# Shaping a nanobody against an Algoriphagus HPt domain-containing protein

Target, an HPt domain-containing protein from Algoriphagus (possibly one domain of it): MKIKMDAIETPSLQYLHSLAKGNGQFENKIIKVLIKELPYEFKDYQKAIKSKNYFLASESVHKIKHKIAFFQMKNAYSIAEAHELSLREGQLIYQGEFLEIVTKIINFLSDCMD

Starting binder, a 124-residue nanobody: QVQLQESGGGLVQPGSSLRLSCAASGFNFLFVEFHWVRQAPGKGPEWVSSIFMLGTDTNYATSVKGRFSISRDNPSKTLYLQMNSLRPEDSAVYYCAAEDLLVLTPDDGPRLYRGQGTQVTVSS

In silico complex, binder last:
Amino acid sequence: MKIKMDAIETPSLQYLHSLAKGNGQFENKIIKVLIKELPYEFKDYQKAIKSKNYFLASESVHKIKHKIAFFQMKNAYSIAEAHELSLREGQLIYQGEFLEIVTKIINFLSDCMD
Amino acid sequence: QVQLQESGGGLVQPGSSLRLSCAASGFNFLFVEFHWVRQAPGKGPEWVSSIFMLGTDTNYATSVKGRFSISRDNPSKTLYLQMNSLRPEDSAVYYCAAEDLLVLTPDDGPRLYRGQGTQVTVSS
């Protein structure tokens, strides 16, 4: 049974800014890692879903979930956690919400690079 | 519906430069891995270059590395191939190809689209 979730948040770098404590070089390094790794983790997720390897898909969601944390998106993190767990049960009930979360974050990162 | 339209080809002399463009529409441009592929007369297709979703990861065939540069402009939905120091062996029809990472089915390969191509001829 699908759990009703609150609306997916707009991504923010406020948490990352606070974590960097004024060290812009550290902040930029983390942003570069997010830009580099998140697209490949998403590609791996889609490939795993396509092959119906839902355990492998859950491993990709696990990696992406920890990156979501940098964007101060508490509801999105909870949705990703639910998706990770339901995939281990062979269920796709949160796939649509998860795709929406990744889409928002990729669009946000693309705008940061402009 | 997906559309890919290459342009910028032509007849040039060895050592010249050309810039190819590929205008893309009908999908979410950000979630696409792009490739340039070329095919010379009487030969099979040859992969030339690729660029991943956000433009930060590019790859080149050894035959063009250092001479060709792939780029993408996400706002204008356009893929580019800058070709410098052109050689007669670079003569081919150049195709842009798109792997759409959002449109996947369990039993199909990645949704792969290809344009009609643009002719590049390098001849003295």

The site is largely helical and lies within target residues Ile35 to Lys50 and Leu92 to Asp114, mixing hydrophobic, polar and charged side chains. Numbering runs sequentially along each chain, without an antibody scheme. All structures and binding outcomes here come from computation, not measurement.

Every replacement is in the nanobody, whose binding loops are CDR1, CDR2 and CDR3. Each mutant is made from, and compared with, the working design: the best one so far.

## 1. L30N

Q: The starting nanobody has no reliable modelled pose, so Leu30 in CDR1 has no assignable contacts. What does L30N do?

A: The mutant is predicted to bind better and becomes the working design. Asn30 hydrogen-bonds to target Asn107 and Ser110, suggesting that an amide suits this polar spot.

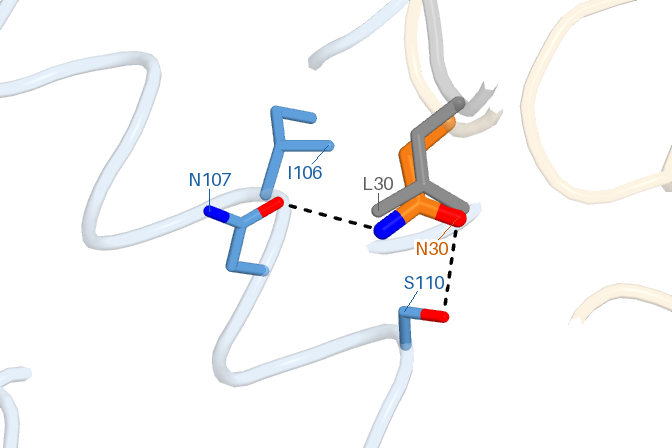
L30N, with the old side chain gray, the new one orange, and target Ile106, Asn107 and Ser110 blue. Throughout, dashed lines are the polar contacts of just the one model drawn; the text follows the consensus of the predictions, so the two can differ.

## 2. F31M and T56A

Q: Phe31 rests against target Phe42, Val102, Thr103 and Ile106, while Thr56 in CDR2 grazes target Ile35 and Lys36. How do F31M and T56A fare?

A: Together they are predicted to boost binding, and both are kept. Met31 retains those contacts except target Val102. Ala56 sits against target Lys36 and Pro39, with a backbone hydrogen bond to the lysine. Either replacement could be improving the fit.

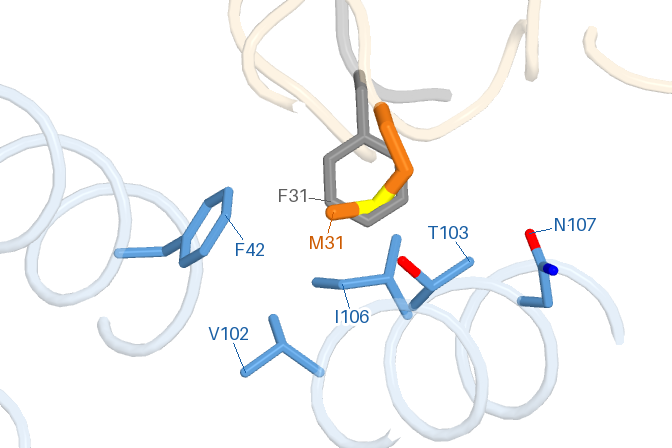
F31M beside target Phe42, Val102, Thr103 and Ile106.

## 3. P106T

Q: Pro106 in CDR3 makes no lasting contact with the target. Does P106T matter?

A: Predicted binding is about the same, so proline stays. Thr106 finds no partner either, and the contact with target Ile49 merely passes from binder Leu104 to Thr105.

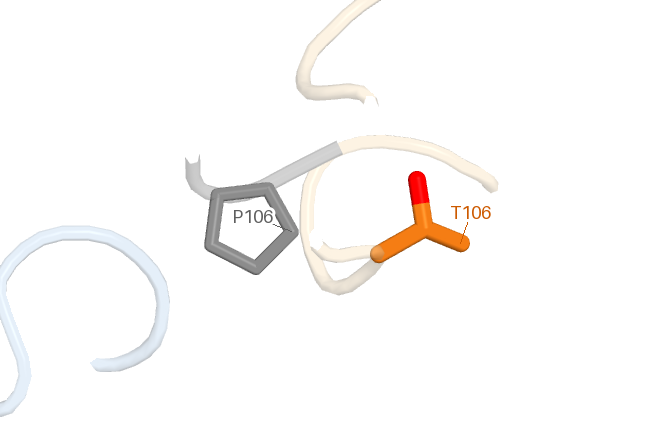
P106T, with the old binder overlaid on the new pose.

## 4. L104H

Q: Leu104 in CDR3 leans on target Ile49. What follows from L104H?

A: The mutant is predicted to bind about as well and is set aside. His104 contacts target Leu99 and makes a backbone hydrogen bond to target Gln95, perhaps an even trade for the old contact.

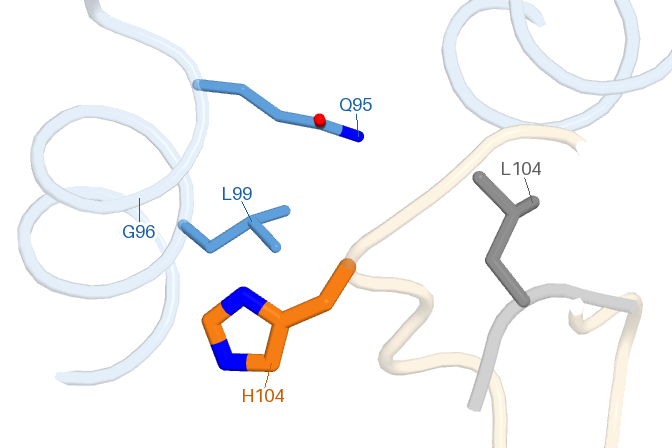
L104H near target Gln95, Gly96 and Leu99, with the old binder overlaid on the new pose.

## 5. R111K

Q: Arg111 in CDR3 has no consistent target partner. What does R111K change?

A: Predicted binding hardly moves, and arginine remains. Lys111 also lacks a partner and preserves the positive charge, which probably explains the result.

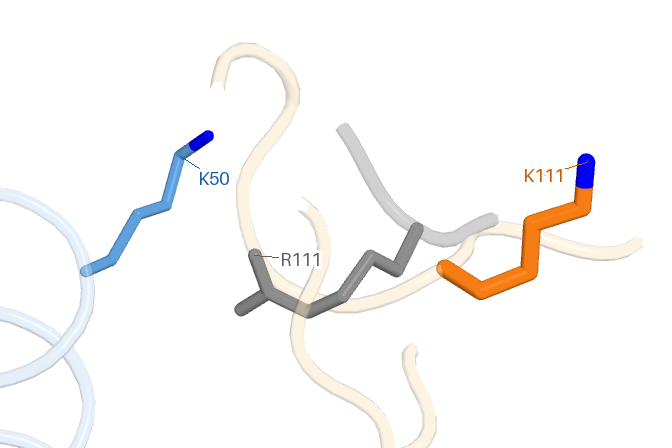
R111K near target Lys50.

## 6. N28D, A56G and T105A

Q: Asn28 brushes target Thr103 and Asn107, Ala56 engages target Lys36 and Pro39, and Thr105 has no stable contact. What happens with N28D, A56G and T105A?

A: This mutant is predicted to bind more tightly, and all three carry forward. Asp28 hydrogen-bonds to target Asn107. Ala105 meets target Ile49 and bonds through its backbone to target Gln95, while Gly56 loses its position's contacts. The gains may outweigh that loss, but no single replacement can be credited.

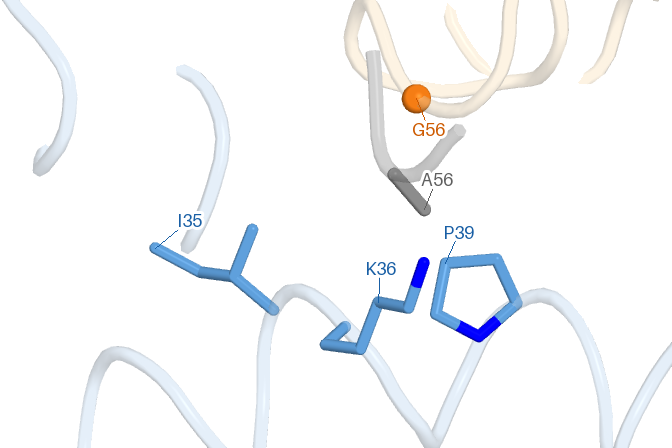
A56G beside target Ile35, Lys36 and Pro39.

## 7. P106T

Q: Pro106 still lacks a target partner, but now follows Ala105. How does P106T fare here?

A: It is predicted to boost binding and is adopted. The Thr106 backbone hydrogen-bonds to target Lys50, and a backbone bond to target Gln46 shifts from binder Val103 to Leu102. Removing proline's rigid ring may let the loop settle differently, a benefit that appears only after the replacements of mutant 6.

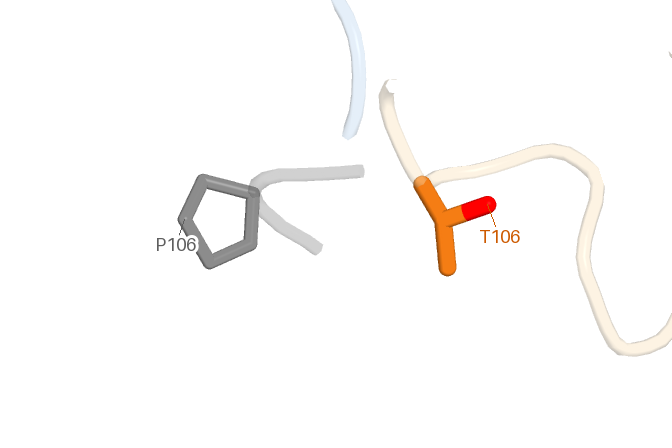
P106T, with the previous binder superimposed on the new pose.

## 8. N30L and M53I

Q: Asn30 hydrogen-bonds to target Asn107 and Ser110, and Met53 touches target Pro39 and Ile106. What do N30L and M53I do?

A: The pair is predicted to diminish binding and is dropped. Leu30 touches the same partners without hydrogen bonds, and Ile53 reaches only target Pro39. Binder Asn74 also loses its bond to target Ser110. Lost polar pairing is a plausible cause, though Ile53 may contribute.

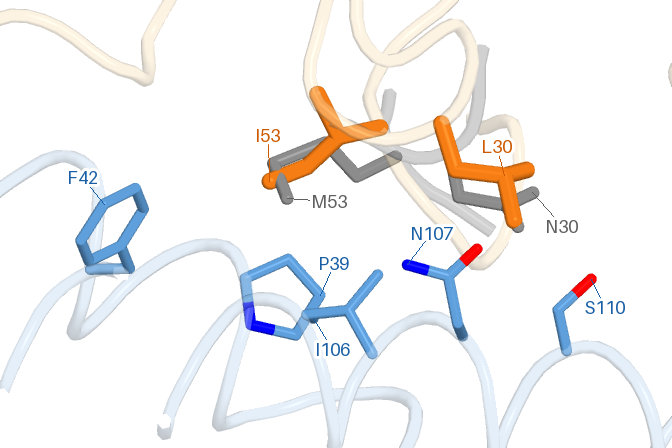
N30L and M53I among target Pro39, Phe42, Ile106, Asn107 and Ser110.

## 9. N30M, E33D and L101V

Q: Asn30 bonds to target Asn107 and Ser110, and Glu33 forms a salt bridge with target Lys43. Leu101 lies against that lysine, its backbone bonded to target Gln46. What comes of N30M, E33D and L101V?

A: The mutant is predicted to bind far worse and is discarded. No dependable pose remains to show why. Methionine lacks the amide, and the shorter aspartate and valine may fall short of their partners.

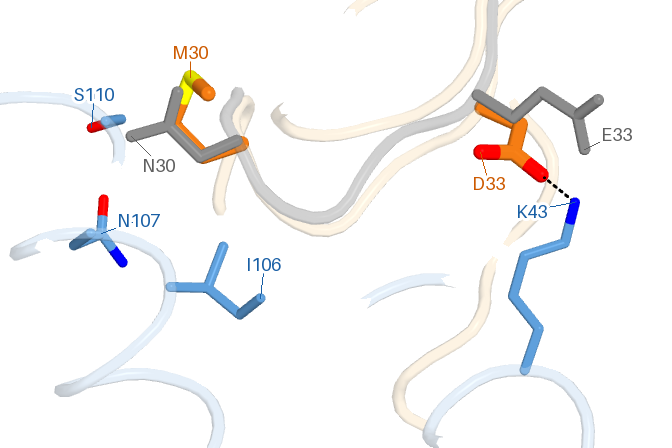
N30M and E33D with target Lys43, Ile106, Asn107 and Ser110.

## 10. N30T, F52D and L54I

Q: Asn30 pairs with target Asn107 and Ser110, Phe52 covers target Pro39, Tyr40 and Lys43, and Leu54 meets target Ile35, Ile106, Ser110 and Met113. How do N30T, F52D and L54I fare?

A: The mutant is predicted to bind more weakly, so none is kept. Ile54 still makes broad hydrophobic contact, but Thr30 hydrogen-bonds only to target Asn107, and Asp52 touches only target Pro39. Binder Asp57 loses target Lys36 and Tyr40, possibly because the aromatic ring helped position CDR2.

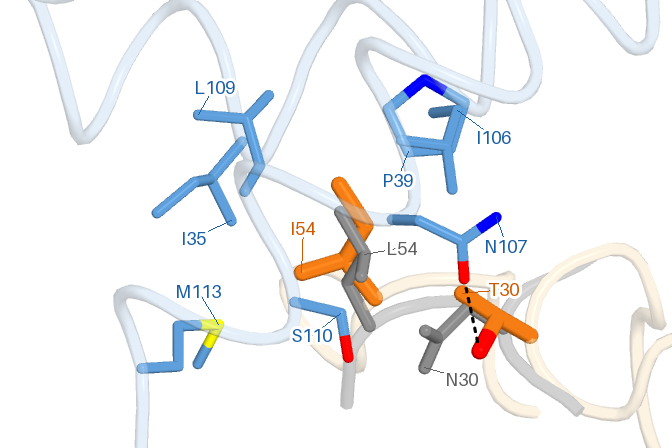
L54I and N30T with target Ile35, Ile106, Asn107, Ser110 and Met113.

## 11. D28L, F52D and A105S

Q: Asp28 bonds to target Asn107, Phe52 rests on target Pro39, Tyr40 and Lys43, and Ala105 touches target Gln46 and Ile49. What about D28L, F52D and A105S?

A: They are predicted to diminish binding sharply and are left behind. The mutant cannot be placed reliably. Suspicion falls on F52D, shared with mutant 10, although it is never tested alone.

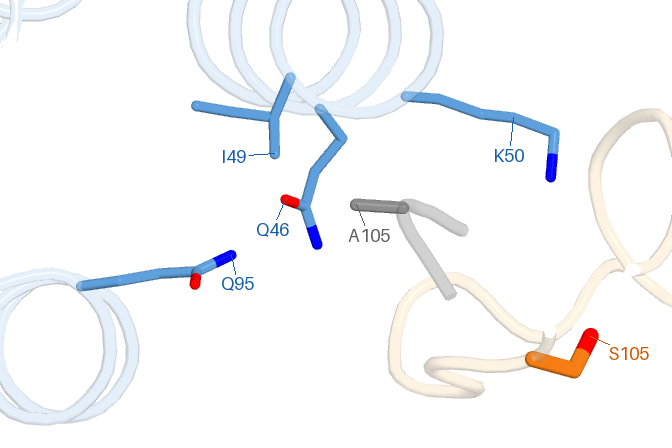
A105S overlaid on the earlier design's pose, near target Gln46, Ile49, Lys50 and Gln95.

## 12. M31T and D57E

Q: Met31 nestles against target Phe42, Thr103 and Ile106. Asp57 forms a salt bridge with target Lys36 and a hydrogen bond with target Tyr40. What do M31T and D57E do?

A: The mutant is predicted to bind far more weakly and is rejected. Without a trustworthy pose, the cause is uncertain. Threonine may underfill the hydrophobic patch, or glutamate's extra length may misplace the charge.

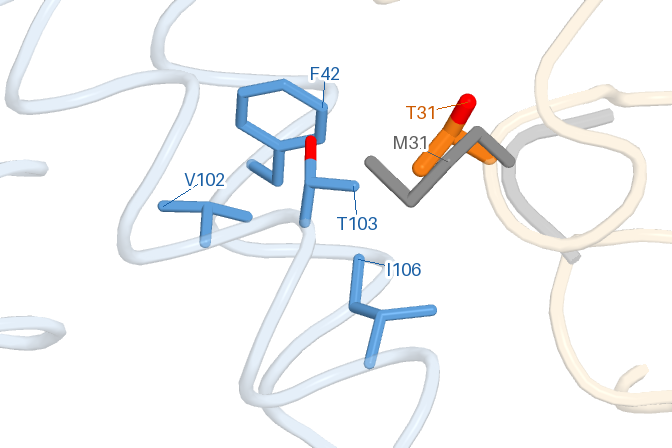
M31T beside target Phe42, Val102, Thr103 and Ile106.

## 13. D28N

Q: Asp28 hydrogen-bonds to target Asn107. What is the effect of the reversal D28N?

A: Predicted binding is essentially unchanged, and aspartate stays. Asn28 only skims target Thr103 and Asn107, so the lost hydrogen bond appears to be worth little.

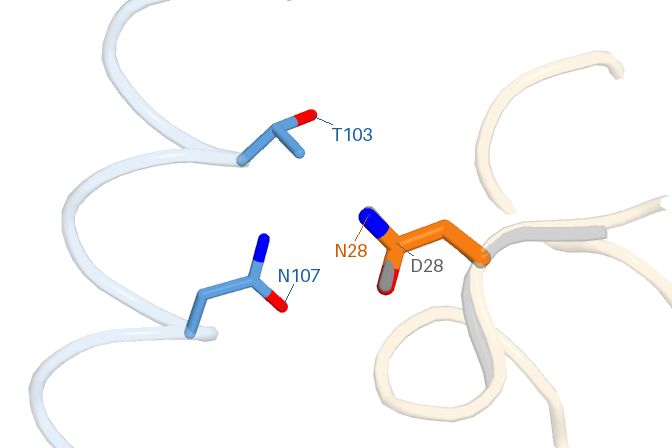
D28N beside target Thr103 and Asn107.

## 14. L54K and L101W

Q: Leu54 contacts target Ile35, Ile106, Ser110 and Met113, while Leu101 engages target Lys43 and Gln46. What follows from L54K and L101W?

A: This mutant is predicted to bind much worse, and both leucines stay. No credible pose emerges. Lysine may bring charge into a mostly hydrophobic patch, and tryptophan may be too bulky.

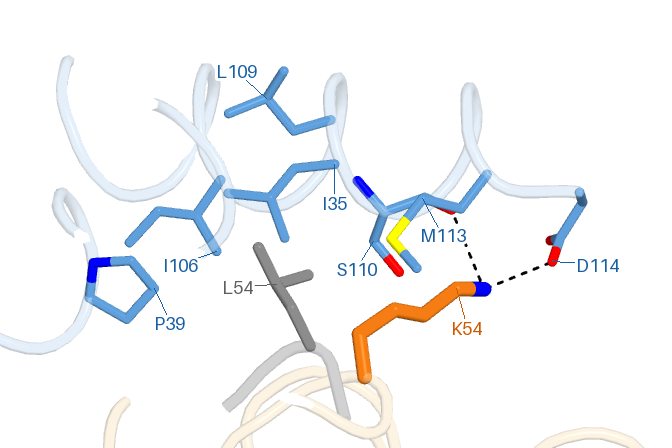
L54K among target Ile35, Pro39, Ile106, Leu109 and Met113.

## 15. M53L and R111N

Q: Met53 touches target Pro39 and Ile106, and Arg111 now lies near target Lys50. How do M53L and R111N fare?

A: The mutant is predicted to bind better and becomes the working design. Leu53 contacts only target Pro39, which binder Leu54 now reaches too, and Asn111 grazes target Lys50. Relief of repulsion between positive charges is plausible, and would fit the neutral R111K, but M53L may also contribute.

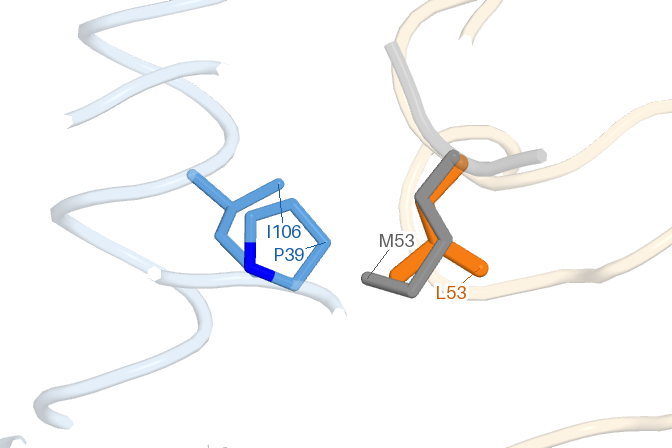
M53L beside target Pro39 and Ile106.

## 16. G56A and L102G

Q: Gly56 has no persistent contact, and Leu102 rests on target Leu99. What happens with G56A and L102G?

A: Both are kept, as the mutant is predicted to bind more tightly. Ala56 restores the backbone hydrogen bond to target Lys36. Gly102 scarcely reaches target Leu99, but binder Ala105 settles against target Gln46 and Ile49. Alanine may steady CDR2, or glycine may let CDR3 adjust.

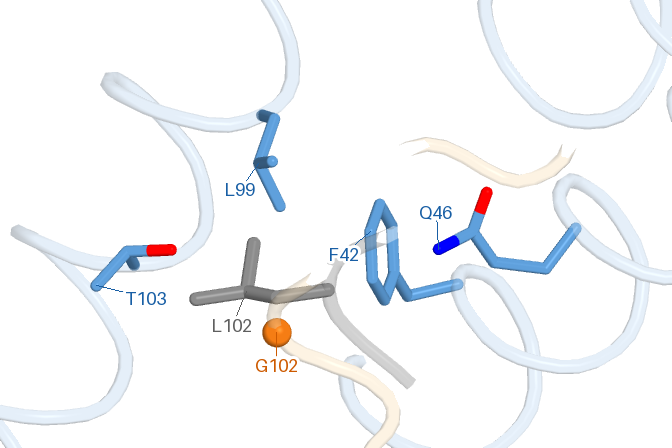
L102G near target Phe42, Gln46, Leu99 and Thr103.

## 17. N30D and D57P

Q: Asn30 bonds to target Asn107 and Ser110, and Asp57 engages target Lys36 and Tyr40. What do N30D and D57P do?

A: They are predicted to diminish binding greatly, and neither is kept. The pose becomes too uncertain to interpret. Aspartate lacks asparagine's side-chain hydrogen-bond donor, and proline cannot form a salt bridge, so either could be responsible.

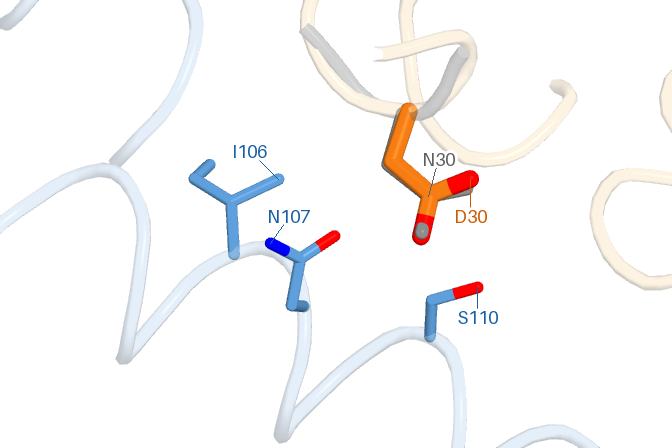
N30D overlaid on the earlier design's pose, beside target Ile106, Asn107 and Ser110.

## What this target wants from a binder

The best design overall is mutant 16: QVQLQESGGGLVQPGSSLRLSCAASGFDFNMVEFHWVRQAPGKGPEWVSSIFLLGADTNYATSVKGRFSISRDNPSKTLYLQMNSLRPEDSAVYYCAAEDLGVLATDDGPNLYRGQGTQVTVSS

It carries N28D, L30N, F31M, M53L, T56A, L102G, T105A, P106T and R111N. It is predicted to bind far better than the start, with a confidently modelled interface.

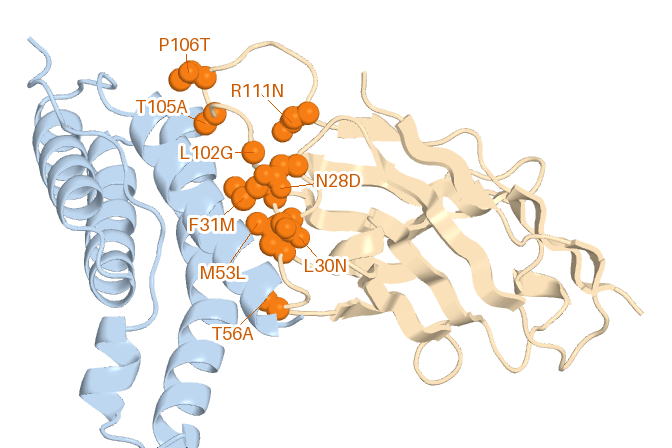
The final complex, with the target pale blue, the binder pale orange, and side chains that differ from the start as orange spheres.

The predictions favor hydrophobic contacts flanked by polar pairs. Flexible Met31 meets target Phe42 and Ile106, aromatic Phe52 covers target Pro39 and Tyr40, and aliphatic Leu54 lies among target Ile35, Ile106, Leu109 and Met113. The Asn30 amide, supported by a single replacement, bonds to target Asn107 and Ser110. Acidic Glu33 and Asp57 pair with target Lys43 and Lys36, respectively, and small Ala56 adds a backbone bond to the latter.

In CDR3, the predictions favor backbone bonds to target Gln46 and Gln95, supplied by Leu101, Val103 and Ala105. Threonine is preferred to proline at binder position 106 in this setting, and finally bonds to target Gln95. A neutral residue near target Lys50 may help.

The predictions argue against replacing binder Asn30, putting polar or charged groups at binder positions 31, 52 or 54, or reshaping Glu33, Asp57 or Leu101. These cautions all come from combined replacements, so the cost of each remains uncertain.